Researcher: The target is a protein with a polymerase nucleotidyl transferase domain, and the binder is a 64-residue minibinder.

Target: MKEEVKKILLEIVEKLKREYKPIKIILYDSYAYGNPTEDSDIDLLILKNTNKRRVDRFVQVKRIIYNPNCKIPVSPLVYSPEELEERLRIGDDFIKEIIQKGTILYERASS

Starting binder: SDEIRIELLKLLPKQFRKPFRPPIRNYKKGLATPKDIQDMIEFRSVFKNMINEGKYEEAKEILQ

The predicted pose of the binder on its target:
């Protein structure tokens, strides 16, 4: 992984830890287990206890991580633990791959 | 049904397409639940309203 991308990821994780307080952040797809191209997004699965609509979670995260100097688009996907378990129960292979192959960037310690 | 799903996916920002991408073989198992459809509709509505209200920079910042 390029050093510039590592720096971008660290900044994103720090902003989210401070301002969103997620349970877990997982990097997936091209930057985790693929071959990223110039058109590739940084893809993040974010686990958070929340009842907000999925669009509202997306907007909130995008505002928190907004960086006009970053040329790589960031694609957050926010699930609650209950939603994640349901996706796994119904056989969502996209989510299964993220859990199996993704890189855990952050995991909250038990309180 | 498939035509409506494809049209909704074309209207969504790129970031939300991945869980619902047609021809993804593993995702064809009927994984677009009614809740997923509602989430996509709500997503489209929020950004459509931003565009209709002339909030183009805000929409770009969020979608980028």
């Amino acid at each position: 992984m390029k050093e510039e991308v590592k720096k971008i990821l660290l900044e994103i994780v720090e902003k989210l830890k401070r301002e969103y307080k997620p349970i877990k952040i997982i990097l997936y797809d091209s930057y985790a287990y693929g071959n990223p191209t110039e058109d590739s997004d940084i893809d993040l699965l974010i686990l958070k206890n929340t009842n907000k609509r999925r669009v509202d979670r997306f907007v909130q995260v995008k505002r928190i991580i907004y960086n006009p100097n970053c040329k790589i688009p960031v694609s957050p996907l926010v699930y609650s633990p209950e939603e994640l378990e349901e996706r796994l129960r119904i056989g969502d292979d996209f989510i299964k791959e993220i859990i199996q192959k993704g890189t855990i960037l952050y995991e909250r310690a038990s309180s | 049904s498939d035509e409506i799903r494809i049209e909704l996916l074309k209207l969504l920002p790129k970031q939300f397409r991945k869980p619902f991408r047609p021809p993804i073989r593993n995702y064809k198992k009927g994984l677009a639940t009614p809740k997923d459809i509602q989430d996509m509709i709500e997503f489209r509505s929020v950004f459509k309203n931003m565009i209709n209200e002339g909030k183009y920079e805000e929409a770009k910042e969020i979608l980028q």

What is the site like?

Modeller: It spans helices, strands and loops, mixing hydrophobic target residues such as V55, F58 and F94 with charged ones such as D43, R54 and R87. Every structure and outcome here is computed, not measured in an assay.

Researcher: Binder F16, in helix 1, only grazes target R54. Is F16I predicted to improve on the starting design, our incumbent?

Modeller: No, it comes out roughly equal. I16 has no steady target contact, and binder D36 loses its salt bridge to target R54. The aromatic ring seems dispensable.

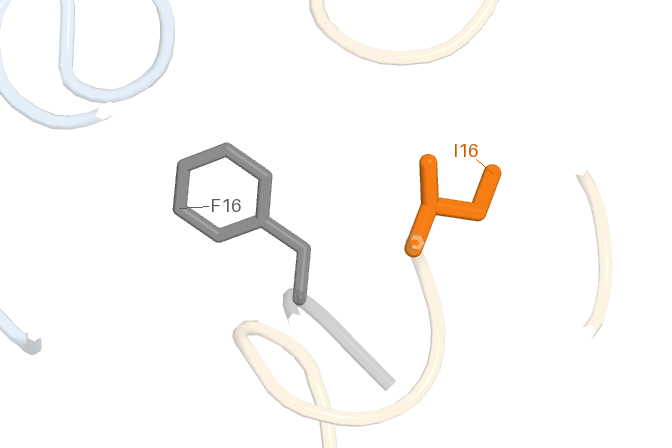
F16I, with no target residue near enough to draw; close-ups show old side chains in gray, new ones in orange and target residues in blue. Each close-up shows one of several predicted models, with close polar atoms joined by dashes; a bond that most other predictions lack is treated as absent in the text.

Researcher: Binder D36, in helix 2, forms salt bridges with target R54 and R87. Is D36R better, worse or the same?

Modeller: Far worse in the prediction, with no reliable pose. A positive side chain facing two arginines probably turns attraction into repulsion.

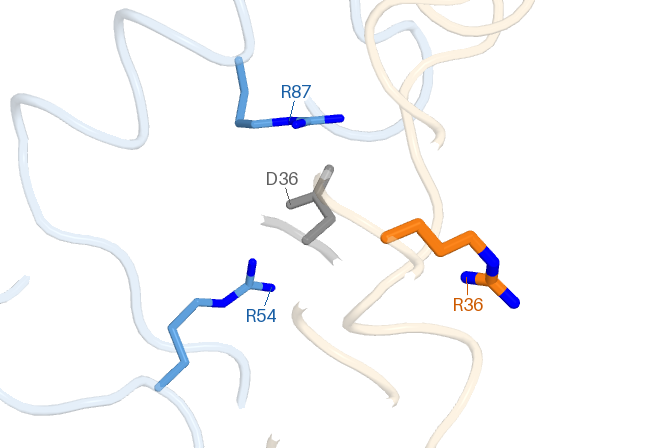
D36R laid onto the incumbent's pose, with target R54 and R87.

Researcher: Binder D39, also in helix 2, lies against target R54 and forms a salt bridge with it. What happens to binding with D39E?

Modeller: It likely goes down. E39 keeps both interactions, so the contacts don't explain the drop.

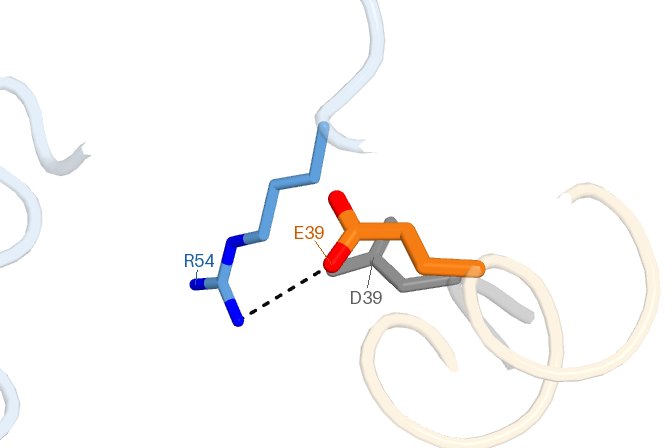
D39E with target R54.

Researcher: I only have budget for mutants that improve binding. Binder F43, in helix 2, rests on target V55 and F58. In helix 3, binder I62 contacts target F58, V59 and K62, while binder L63 brushes that lysine. Does F43D/I62E/L63D qualify?

Modeller: It doesn't; predicted binding falls sharply, and no convincing pose emerges. Burying acids against a hydrophobic patch is probably costly, though no single mutation can be blamed.

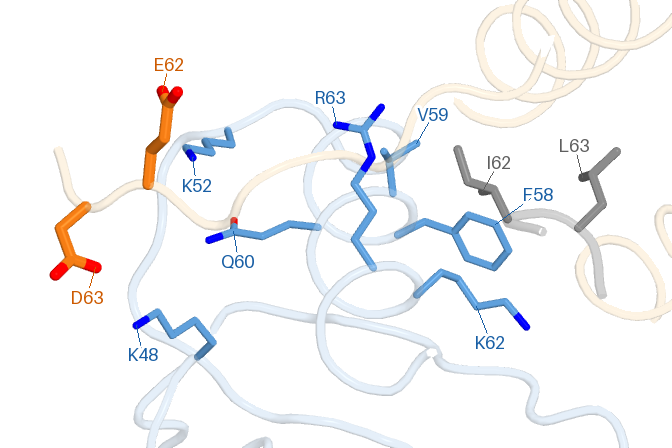
I62E and L63D laid onto the incumbent's pose, with target residues including F58, V59, K62 and R63.

Researcher: Binder E42, in helix 2, leans on target R53. I'm worried E42L might wreck binding. Should I be?

Modeller: Yes, binding is predicted to worsen. L42 touches target R53 and V55, and binder R21 and N26 gain polar contacts with target D29 and D92, respectively. Even so, an acid may suit this arginine-rich neighbourhood better.

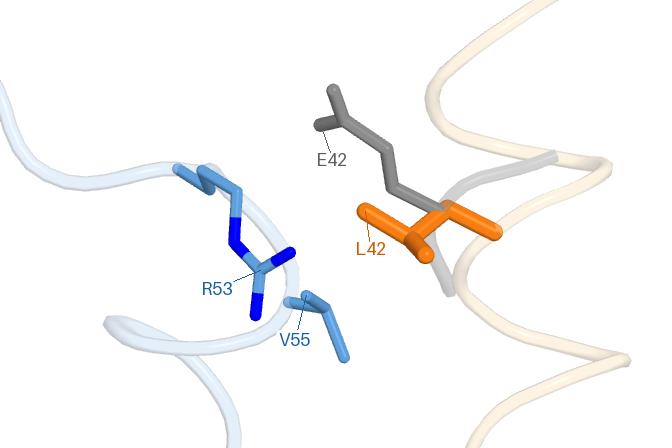
E42L with target R53 and V55.

Researcher: Binder L31, in a loop, touches target I90 and D92, and has a backbone hydrogen bond to target R87. Is L31Q a predicted improvement?

Modeller: No, it is about level. Q31 keeps the backbone bond but loses the packing, suggesting that the leucine side chain adds little.

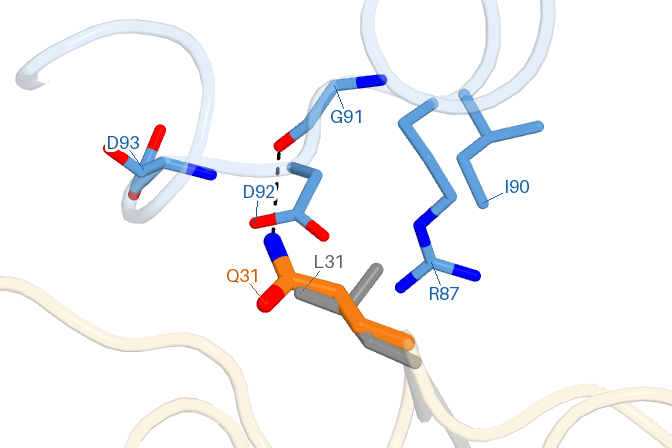
L31Q with target residues including R87, I90 and D92.

Researcher: Binder L63 makes only glancing contact with target K62. Is L63Q better, worse or the same?

Modeller: Predicted to be worse. Q63 makes no lasting contact. Binder Q64 picks up target Y66 and N67, but binder L31, D36 and F47 lose their links to target R87, R54 and F58, respectively. The leucine may help hold the binder's helices in place.

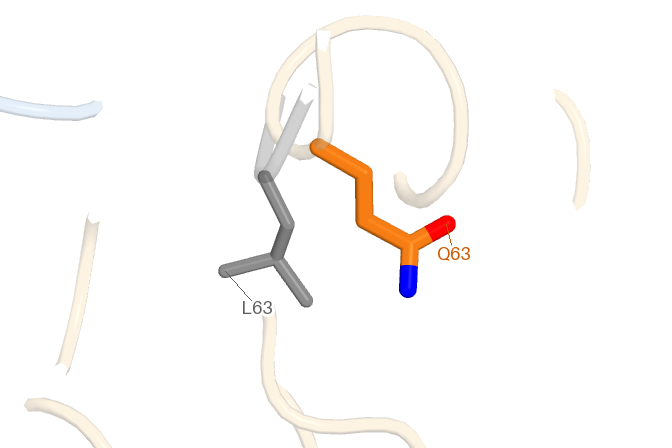
L63Q, with no target residue near enough to draw.

Researcher: Binder F16 grazes target R54, binder F47 in helix 2 sits against target F58, and binder I62 contacts target F58, V59 and K62. What happens with F16I/F47W/I62Q?

Modeller: Binding likely drops steeply, and the pose becomes uncertain. F16I alone is neutral, so suspicion falls on the bulkier tryptophan, the polar glutamine or both.

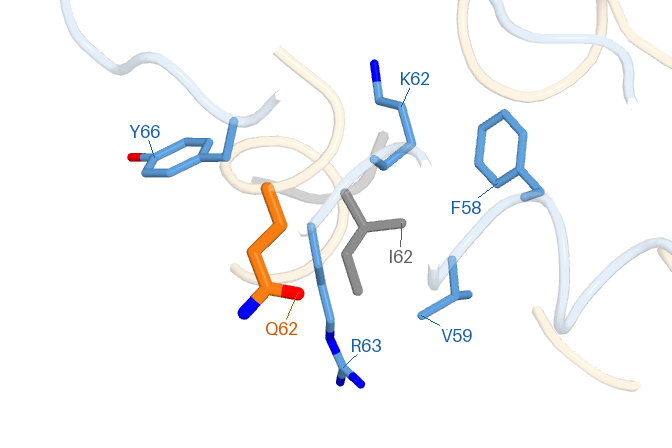
I62Q laid onto the incumbent's pose, with target F58, V59, K62, R63 and Y66.

Researcher: Binder F43 covers target V55 and F58. Does F43L earn a place in my budget?

Modeller: It doesn't; predicted binding is far weaker, with no dependable pose. Leucine is still hydrophobic, so the ring's size and flat shape probably matter.

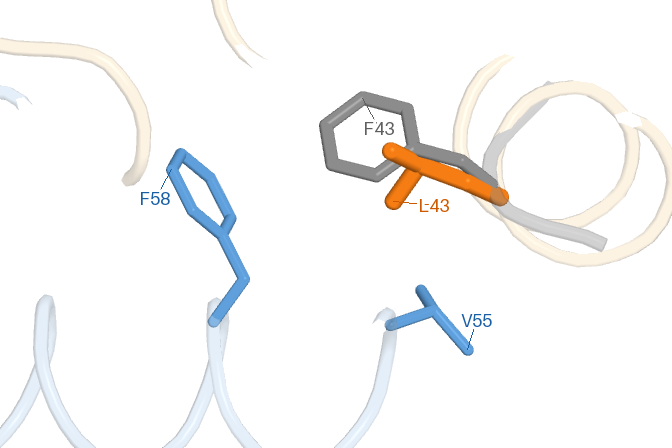
F43L with target V55 and F58.

Researcher: Binder Y27, in helix 1, has no steady target contact, while binder V46 and F47, in helix 2, meet target V55 and F58, respectively. Should I worry about Y27K/V46S/F47L?

Modeller: Yes, binding is predicted to worsen greatly, and the binder finds no clear placement. Shrinking two hydrophobic contacts may be responsible, but losing the tyrosine could also disturb the fold.

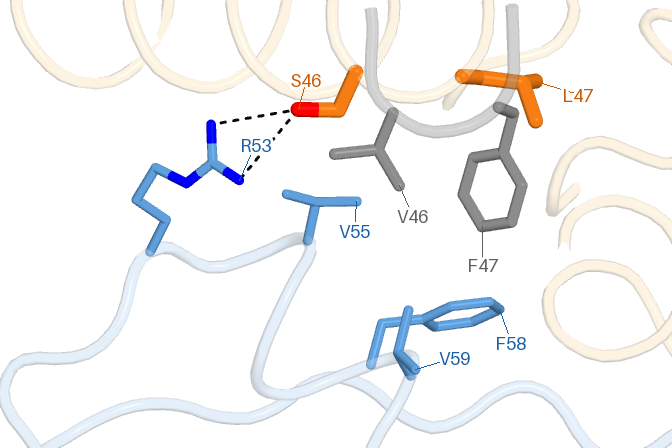
V46S and F47L with target R53, V55, F58 and V59.

Researcher: Binder T33, in the loop before helix 2, just brushes target R87 and I90. Is T33V a predicted improvement?

Modeller: No, a large step backward, without a trustworthy pose. Such light contacts don't explain that. Threonine's hydroxyl may cap the start of the helix, which valine cannot do.

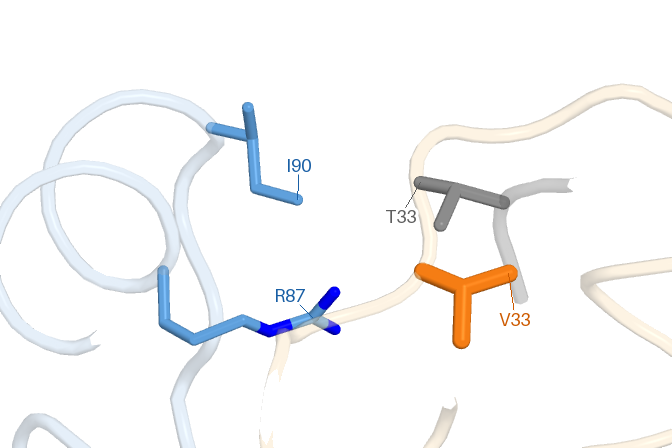
T33V laid onto the incumbent's pose, with target R87 and I90.

Researcher: Binder E42 touches target R53, binder E61 in helix 3 touches target Y66, and binder L63 skims target K62. Is E42N/E61A/L63K better, worse or the same?

Modeller: Far worse as modelled, with the pose unresolved. Removing two acids and adding a lysine may be unfavourable against this largely basic surface, but the effects can't be separated.

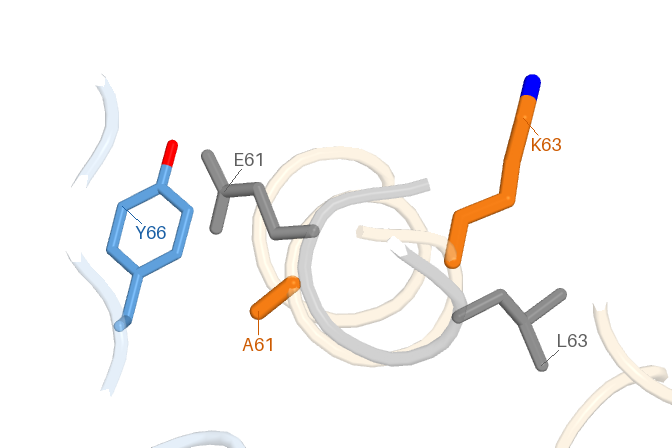
E61A and L63K with target Y66.

Researcher: Back to binder D39 and its salt bridge with target R54. What happens with D39F?

Modeller: Binding likely goes down. F39 lies against target R54 and V55 but cannot form the bridge, and binder F47 loses target F58. Since glutamate also does worse, aspartate's short length may matter as well as its charge.

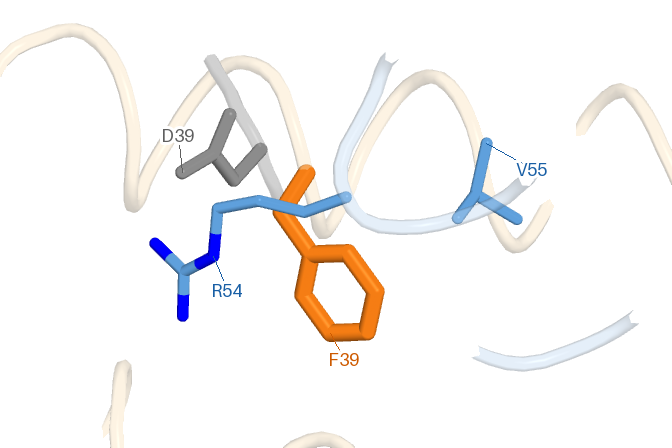
D39F with target R54 and V55.

Researcher: Take binder T33 again, lightly touching target R87 and I90. Does T33N qualify for my budget?

Modeller: It doesn't; predicted binding goes down. N33 has no stable contact, and binder L31 loses its backbone bond to target R87. Asparagine can cap helices, which might explain a milder loss than with valine, but threonine seems to fit best.

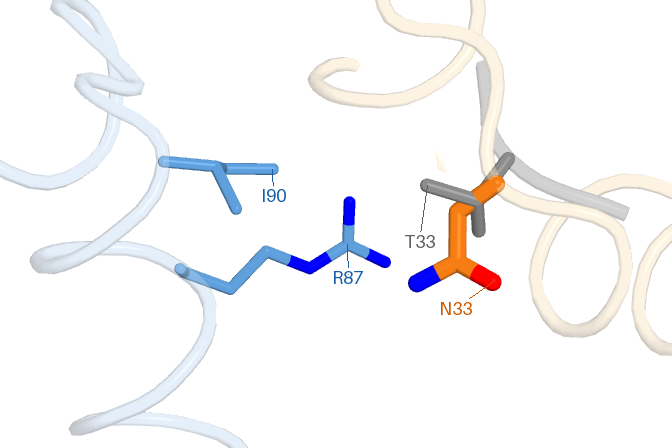
T33N with target R87 and I90.

Researcher: Binder P19, in helix 1, rests on target F94. I'm worried P19Q might wreck binding. Should I be?

Modeller: No, it should greatly enhance predicted binding, and this mutant becomes the incumbent. Q19 lies against target F58, hydrogen bonds to the backbone of target P76, and uses its own backbone to bond to target R54. Binder Q15 gains a hydrogen bond to target S75, and binder R21 reaches target D29 and F94.

Glutamine offers reach and polar groups that proline lacks, and may relax the helix. That apparently outweighs losing the salt bridges from binder D36 and D39 to target R54, and binder L31's bond to target R87.

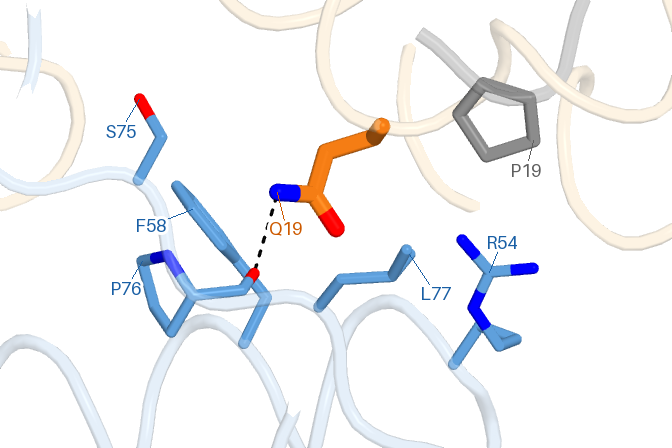
P19Q, with the old binder laid onto the new pose, beside target R54, F58, S75, P76 and L77.

Researcher: Binder F43 still sits on target V55 and F58. Is F43A a predicted improvement on the new incumbent?

Modeller: No, a big step backward. A43 touches only target V55, and binder Q15 loses target F58 and S75. New contacts from binder K18, Q19 and F20 don't compensate. As with leucine, the side chain is probably too small to replace the ring.

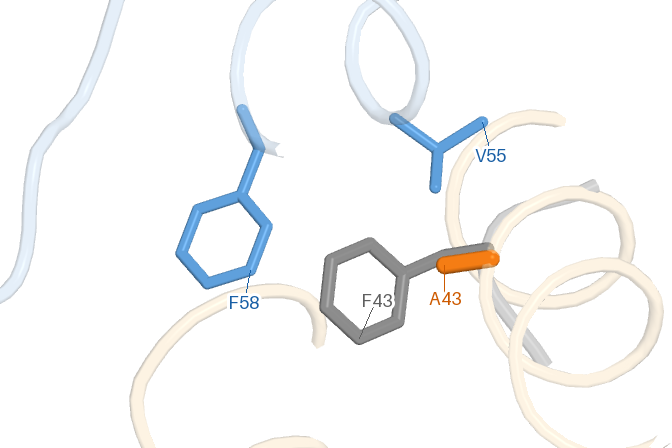
F43A with target V55 and F58.

Researcher: Binder P13, in helix 1, makes no regular contact with the target. Is P13A better, worse or the same?

Modeller: Better in the prediction, so it joins P19Q in the incumbent. A13 makes no steady contact either, though binder F47 gains target V55. The benefit is probably indirect, perhaps because alanine favours a helix.

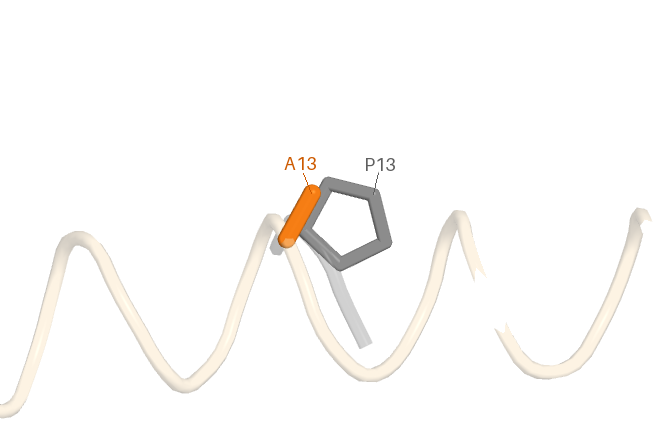
P13A, with no target residue near enough to draw.

Researcher: In helix 1, binder P22 touches target F94, and binder N26 now only skims target R87 and I90. Binder E42 leans on target R53. What happens with P22I/N26L/E42D?

Modeller: Binding likely goes up, and all three are kept. I22 nestles among target R87, D92, F94 and I95, L26 meets target I90, and D42 forms a salt bridge with target R53. Binder Q19 and D39 gain hydrogen bonds to target R54, the latter to its backbone. Fuller hydrophobic packing and charge pairing could both help, but no mutation can be credited individually.

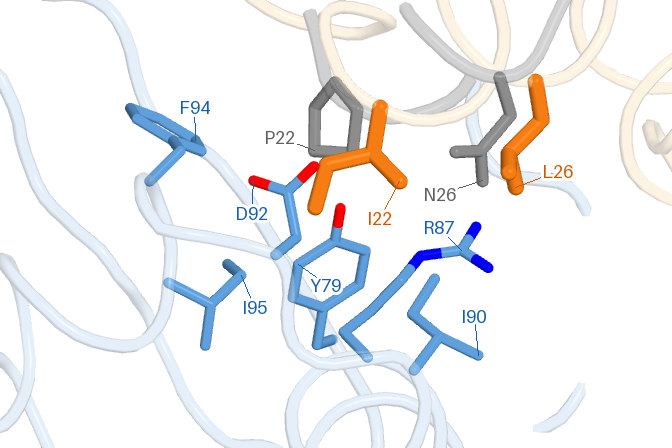
P22I and N26L with target Y79, R87, I90, D92, F94 and I95.

Researcher: Which design is best overall, and what does this target want?

Modeller: P13A/P19Q/P22I/N26L/E42D, which has a confidently modelled interface and is predicted to bind far better than the start.

Final binder: SDEIRIELLKLLAKQFRKQFRIPIRLYKKGLATPKDIQDMIDFRSVFKNMINEGKYEEAKEILQ

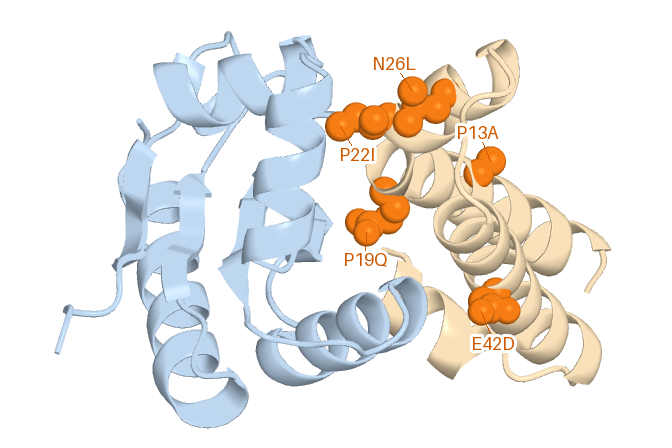
The final complex, with the target in pale blue, the binder in pale orange and the changed side chains as orange spheres.

Modeller: The predictions favour hydrophobic cover over target V55, F58 and V59. That means phenylalanine at binder position 43, supported by binder V46, F47 and I62, although those three are only changed in combinations. They favour glutamine at binder 19, linking target R54, F58 and P76, and alanine at binder 13. As a package, they favour aliphatic side chains at binder 22 and 26, near target F94 and I90, with aspartate at binder 42 facing target R53. Aspartates at binder 36 and 39 suit target R87 and R54.

They argue against shrinking binder F43, putting a positive charge at binder 36, or placing larger side chains at binder 39. Light contact is no guarantee that a position is free to change: binder F16 tolerates isoleucine, but binder T33 and L63 are best left alone, possibly because they support the fold.